Mutating a nanobody against a Chloroflexota response regulator

The starting design is a nanobody modelled against a helix and a nearby loop of a response regulator from Chloroflexota. All structures and effects here are computed, and none has experimental confirmation.

Target: MSNDSQAGRKRILIVDDSEDMRDLLAQILEEAEEYELLFAENGAQALHVSTSNQPDLILMDMSLPGMSGWDVVAQMRKMPEFLFTPIIAVTAHVSPEDQDRALAIGCNTHLGKPFDVVVVLDTIAELLEANTR

Starting nanobody: QVQLVESGGGLVQAGGTLKLSCAASGSISIFLQLAWYRQAPGKQRELVASILRKGFTEYADSVKGRFTISKDNAENTLYLRMNSLKPEDTAVYYCKAYRRVGGKPYEYWGQGTQVTVSS

Predicted complex (target, then binder):
Amino acid sequence: MSNDSQAGRKRILIVDDSEDMRDLLAQILEEAEEYELLFAENGAQALHVSTSNQPDLILMDMSLPGMSGWDVVAQMRKMPEFLFTPIIAVTAHVSPEDQDRALAIGCNTHLGKPFDVVVVLDTIAELLEANTR
Amino acid sequence: QVQLVESGGGLVQAGGTLKLSCAASGSISIFLQLAWYRQAPGKQRELVASILRKGFTEYADSVKGRFTISKDNAENTLYLRMNSLKPEDTAVYYCKAYRRVGGKPYEYWGQGTQVTVSS
């Protein structure tokens, strides 16, 4: 039964300044599940798209130029509408320090590059299920 | 149902080059992701390189600039060209293919090929 799209497709916001990375993640998500995909290429756009569209989950590249992913997450967690929205920190390196920092600022978990498609999809599904509104 | 068989591994001196092949028993064009993983003794299996159906590639930082993943849909074969090999590249290298059918995930693994890089 794969026709739940009319019952409320989950909206996933992909935030990354690299067009190639946004396209790569889009291919992973579009071919695996029927998600509605939203995109942002910088922190200001991530905030604008989030407030306008209310994504159910956010993939946040933490090394955005200018307003960093860290700043964006911190700001979102001060907003009532994003207190419980799952945010996955996307990093090139998964150090214990970066993991601790991501959790402390309000990310639910992290994903490291390069992406294992199974890990990406399972992580998203688990957070969406656990955080059903 | 799809079988994957790696070849091209072996013993090579540091600085050397190897090309791994992964031959599939069926079409590889149906897979969302094709990838090379490696596992050194006592270590967890790690993703080395991947290529998506539309050609997007990713590499572990430890191999960027030295390794190149590619595929040939006509020959149903995935490749990994490894240049400037280092002793830390020593591992069993595995081919992986992933797809979903009707929402159900399918993951296929080869049996692995040993790569040993001597100092």

Numbering is sequential along each chain, without an antibody scheme. The binder's CDR1 and CDR2 lie against the target helix from Asp23 to Ala32 and reach the stretch from Pro114 to Val118, which CDR3 also touches. Binder Tyr37 hydrogen-bonds to target Asp116, and Lys96 forms a salt bridge with it. Each mutant is built from, and compared with, the best design so far.

Suppose Q33H, S50Y and F56Y are introduced. What happens to binding? Binder Gln33 hydrogen-bonds to the backbone of target Phe115 and Val117, Ser50 grazes Phe115, and Phe56 rests on Asp23 and Leu24.

Result: It probably weakens greatly, and no reliable pose emerges. Larger side chains may crowd the interface, but no single mutation can be blamed.

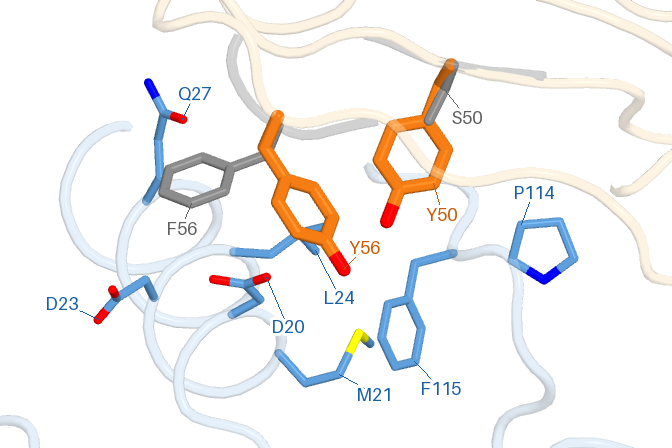
F56Y and S50Y on the earlier pose near target Asp23, Leu24 and Phe115, with old side chains gray, new ones orange and target residues blue. Each close-up shows one of several predicted models, with close polar atoms joined by dashes; only those that persist from model to model count as bonds in the text.

Would Q33I, K54Y and E58M strengthen the grip? Binder Gln33 and Glu58 both hydrogen-bond to the backbone of target Phe115, while Lys54 leans on Gln27.

Result: No, the predicted grip is far weaker, with no dependable pose. Isoleucine and methionine are poorly equipped to replace those bonds, which may matter.

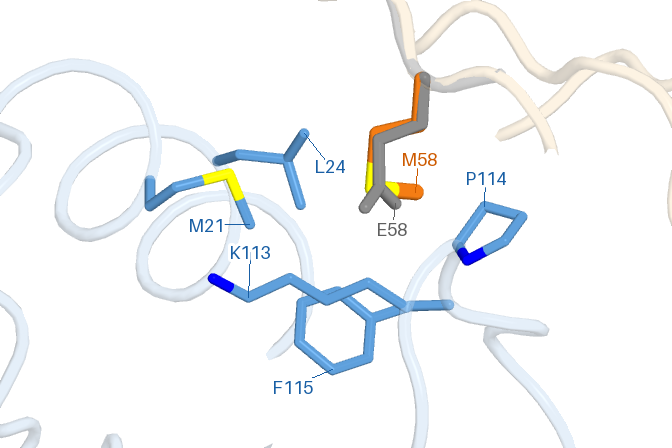
E58M laid onto the earlier pose near target Leu24, Pro114 and Phe115.

Does the L32F, V101R mutant outperform the best design so far? Binder Leu32 touches target Gln27 and Glu31; Val101 makes no lasting contact.

Result: No, predicted performance is on par. Phe32 also reaches target Ile28 and Val117, but binder Leu52 loses Ile28, so gains and losses may cancel. Arg101 finds no steady partner.

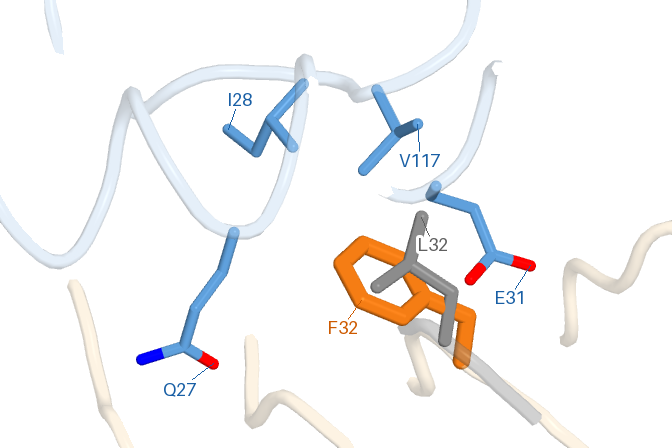
L32F beside target Gln27, Ile28, Glu31 and Val117.

Would I30S, L32F and K54R mature affinity? Binder Ile30 has no stable contact, Leu32 meets target Gln27 and Glu31, and Lys54 meets Gln27.

Result: Yes, predicted affinity rises, and all three are carried forward. Phe32 again adds target Ile28 and Val117, Arg54 stays on Gln27, and Ser30 remains unengaged. Since Phe32 brought no net gain before, its extra reach is an incomplete explanation.

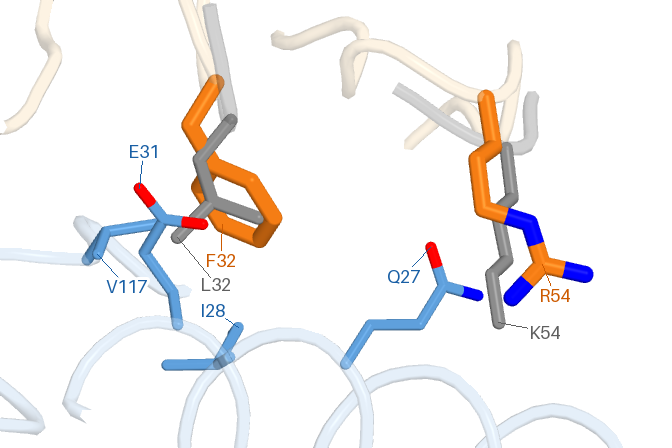
L32F and K54R near target Gln27, Ile28, Glu31 and Val117.

Suppose Q33D and L52Y come next. How does binding respond? Binder Gln33 bonds to the target backbone at Phe115 and Val117, and Leu52 lies against Leu24 and Gln27.

Result: It likely falls sharply. Tyr52 touches target Leu24, Ile28 and Val117, but Asp33 loses the backbone bonds and only brushes Val117. Aspartate is shorter, lacks glutamine's hydrogen-bond donor and may be repelled by target Asp116.

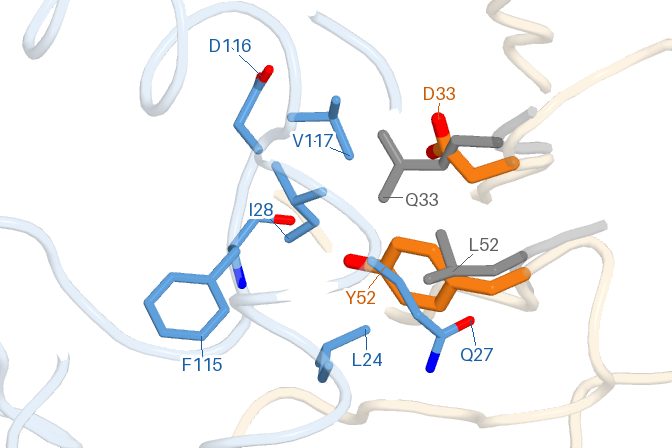
L52Y and Q33D near target Leu24, Ile28, Asp116 and Val117.

Would L52G and R53T tighten the hold? Binder Leu52 covers target Leu24 and Gln27, and Arg53 forms a salt bridge with Glu31.

Result: No, the modelled hold is much weaker. Neither new residue keeps a steady contact, so losing both packing and charge pairing on the helix is the likely cause.

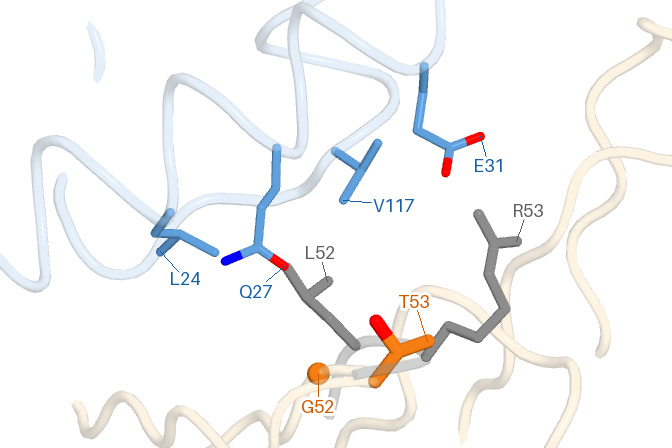
L52G and R53T facing target Leu24, Gln27 and Glu31.

Is it correct that F32L with E58D outperforms the best design so far? Binder Phe32 spans target Gln27, Ile28, Glu31 and Val117. Glu58 touches Leu24 and Pro114 and bonds to the Phe115 backbone.

Result: Incorrect; it is predicted to underperform. Asp58 keeps the backbone bond and gains a salt bridge with target Lys113 but leaves Leu24, while Leu32 loses Gln27 and Ile28. The new charge pair apparently cannot offset reduced helix contact.

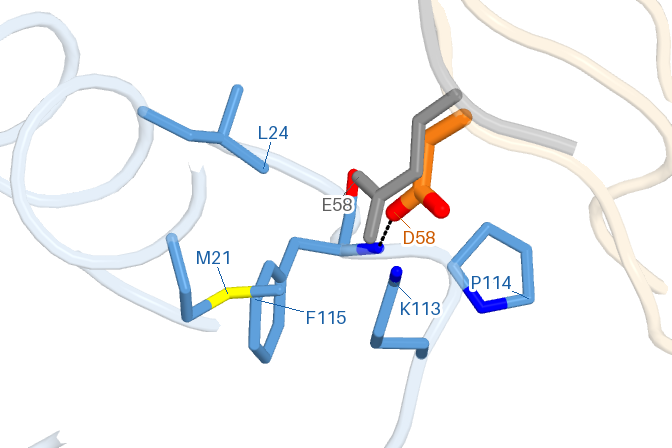
E58D near target Leu24, Lys113, Pro114 and Phe115.

Would L34P and R100L be affinity-maturing changes? Binder Leu34 has no regular target contact, and Arg100 lies against target Glu31.

Result: No, predicted affinity erodes severely, leaving no trustworthy pose. Proline could distort the binder's fold, and leucine removes a positive charge beside an acidic patch.

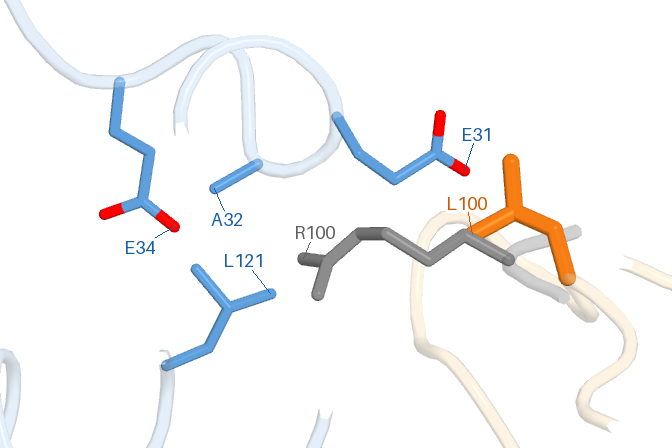
R100L laid onto the earlier pose near target Glu31, Ala32 and Glu34.

Suppose E58L is introduced alone. What happens to binding? Binder Glu58 rests on target Leu24 and Pro114 and hydrogen-bonds to the Phe115 backbone.

Result: It probably weakens drastically, and the pose becomes uncertain. Despite the hydrophobic neighbours, this position seems to need a polar tip that can bond to the backbone.

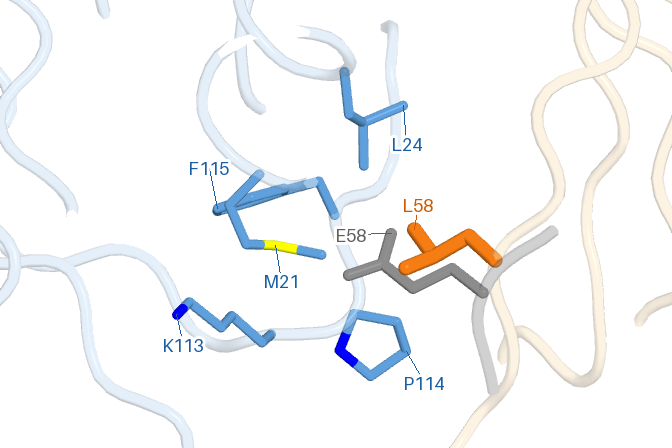
E58L near target Leu24, Pro114 and Phe115.

Would S50D and Y98P strengthen the grip? Binder Ser50 skims target Phe115, and Tyr98 covers Val117 and Val118.

Result: No, the computed grip is far poorer, without a credible pose. Proline removes the ring from the valines and may bend CDR3, while aspartate may bury an unpaired charge.

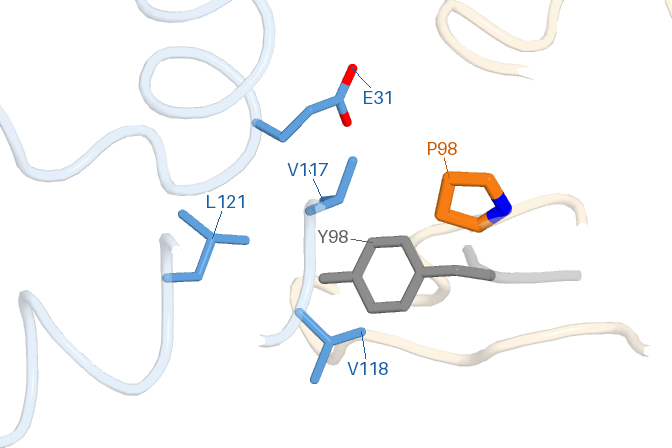
Y98P near target Val117 and Val118.

Does the F32L, R54K mutant outperform the best design so far? Binder Phe32 touches target Gln27, Ile28, Glu31 and Val117, and Arg54 touches Gln27.

Result: No, it is predicted to perform similarly. Leu32 gives up target Ile28 and Val117, binder Leu52 regains Ile28, and Lys54 keeps Gln27. Only I30S separates this mutant from the start, hinting that Ser30 contributed to the earlier gain, though contacts do not explain how. Leucine's acceptability here also points to Asp58 as the liability in F32L, E58D.

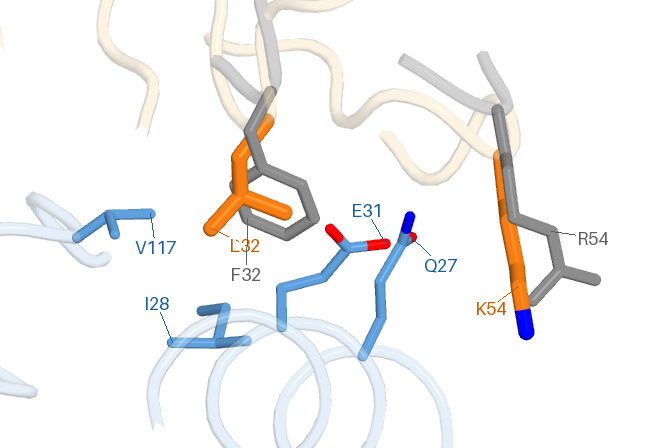
F32L and R54K near target Gln27, Ile28, Glu31 and Val117.

Would Q33M and R54Y mature affinity? Binder Gln33 bonds to the backbone of target Phe115 and Val117, and Arg54 rests on Gln27.

Result: No, predicted affinity drops steeply and no convincing pose remains. Methionine has roughly glutamine's length without its amide, so lost hydrogen bonds are a plausible cause, though Tyr54 may contribute.

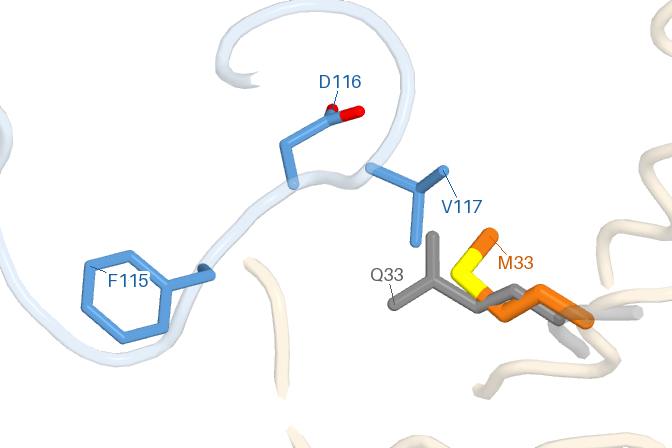
Q33M beside target Phe115, Asp116 and Val117.

Suppose F56V is introduced. What happens to binding? In the best design so far, binder Phe56 only grazes target Asp20, Leu24 and Gln27.

Result: It likely improves, and F56V is carried forward. Val56 settles against target Leu24, suggesting that a compact side chain fits this part of the helix better than a ring.

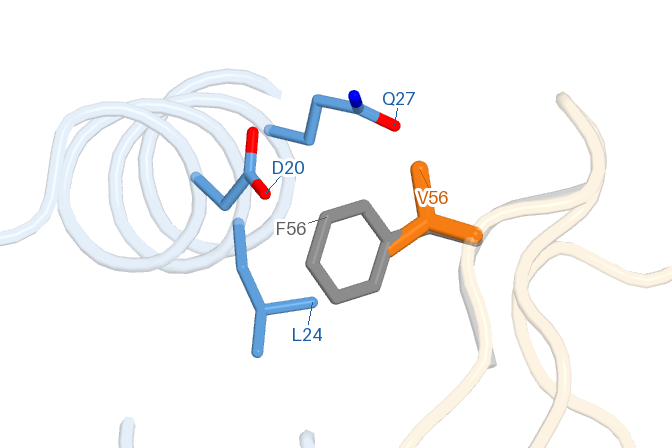
F56V near target Asp20, Leu24 and Gln27.

Would F32M, S50E and Y98H firm up the grip? Binder Phe32 bridges the target helix and Val117, Ser50 brushes Phe115, and Tyr98 lies over Val117 and Val118.

Result: No, the predicted grip loosens greatly, with no reliable pose. Glutamate may fit badly beside target Phe115, and histidine offers the valines less hydrophobic surface, but these effects cannot be separated.

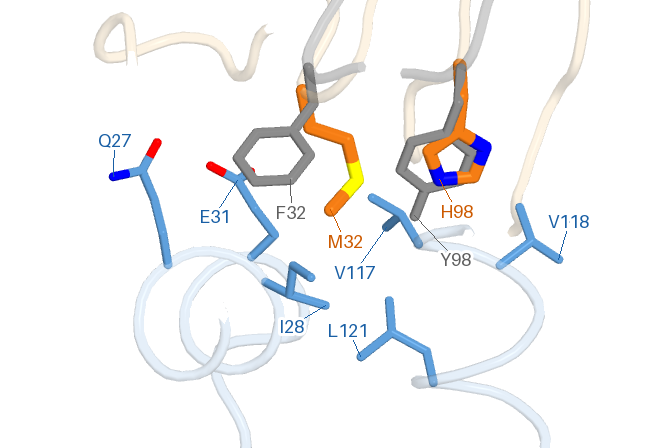
F32M and Y98H near target Ile28, Glu31, Val117 and Val118.

Is it correct that F32I, Q33N and R54K together outperform the best design so far? Binder Phe32 and Arg54 both touch target Gln27, Phe32 also meets Ile28, Glu31 and Val117, and Gln33 bonds to the Phe115 and Val117 backbone.

Result: Incorrect; the mutant is predicted to fall far short. Ile32 contacts target Glu31 and Leu121, Lys54 grazes Glu31, and binder Leu47 leaves Pro114 and Phe115. Asn33 touches Val117 without the backbone bonds, suggesting that a shorter amide cannot reach.

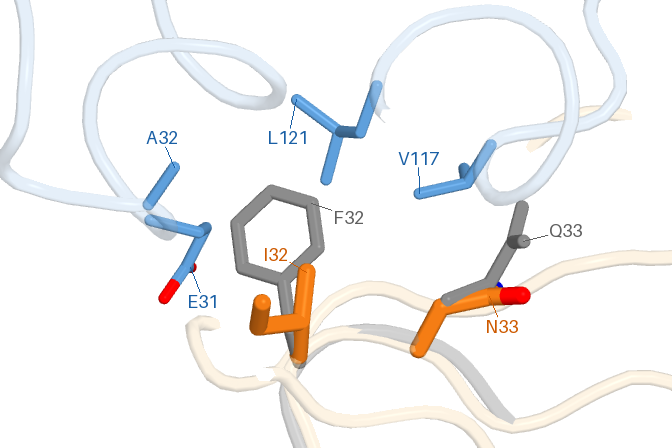
F32I and Q33N near target Glu31, Val117 and Leu121, with the old binder laid onto the new pose.

Would V56S and R100K be affinity-maturing changes? Binder Val56 sits on target Leu24, and Arg100 on Glu31.

Result: Yes, predicted affinity improves, and both are carried forward. Ser56 hydrogen-bonds to target Gln27, while Lys100 stays against Glu31 and bonds to its backbone. Either bond may help, even though binder Leu52 loses Leu24.

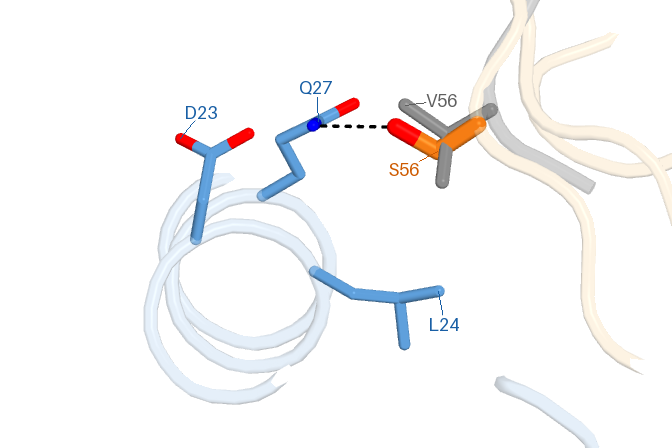
V56S near target Asp23, Leu24 and Gln27.

Suppose T57S, E58M and Y98S are introduced. What happens to binding? Binder Thr57 skims target Leu24, Glu58 bonds to the Phe115 backbone, and Tyr98 covers Val117 and Val118.

Result: It probably weakens greatly. Ser57 has no steady contact, and Ser98 only brushes target Val118. Met58 touches Leu24, Pro114 and Phe115, but its backbone bond is gone, as is the one from binder Gln33 to Phe115. Added packing apparently cannot replace those bonds and the tyrosine ring.

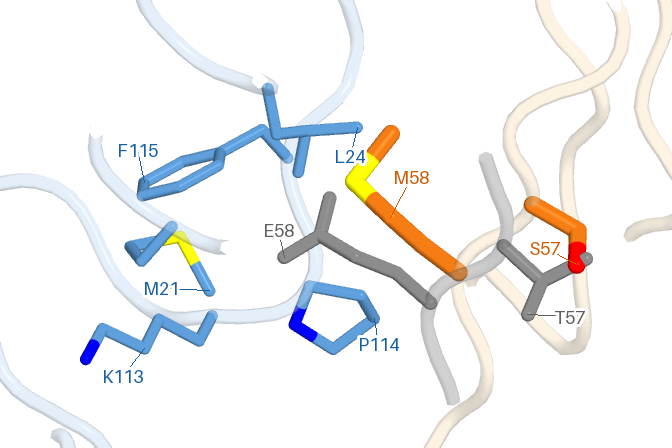
E58M and T57S near target Leu24, Pro114 and Phe115.

The best design overall is the V56S, R100K mutant, which differs from the start by I30S, L32F, K54R, F56S and R100K. It is predicted to bind far better than the start, with a confidently modelled interface.

Final nanobody: QVQLVESGGGLVQAGGTLKLSCAASGSISSFFQLAWYRQAPGKQRELVASILRRGSTEYADSVKGRFTISKDNAENTLYLRMNSLKPEDTAVYYCKAYRKVGGKPYEYWGQGTQVTVSS

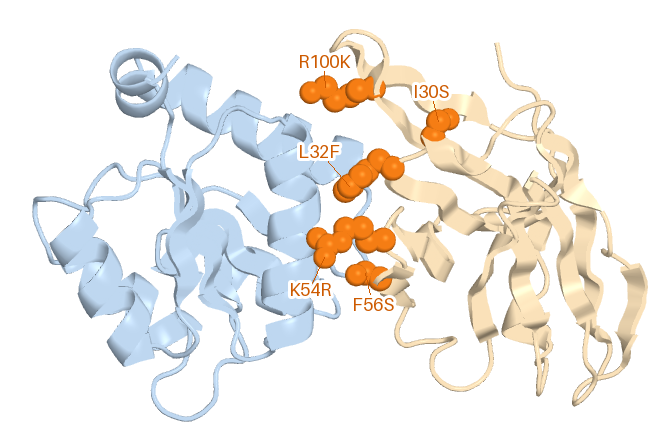
The final complex, with the target pale blue, the binder pale orange and side chains that differ from the start as orange spheres.

For this target, the predictions favor binder Gln33 and Glu58, whose long polar side chains reach the target backbone around Phe115. Every mutant replacing either fares worse, although only position 58 is tested alone. They also favor Tyr98 over the target's Val117 and Val118. Binder Tyr37 and Lys96 pair with target Asp116 but are never varied.

Along the target helix, the predictions favor phenylalanine or leucine at binder position 32, Leu52 for packing, arginine or lysine at 54, a small residue at 56, and positive Arg53 and Lys100 near target Glu31. Ser30 may help indirectly. They discourage hydrophobic or shortened replacements at 33 and 58 and, more tentatively because these come with other mutations, bulk or negative charge at 50, tyrosine at 54 and proline at 34 or 98.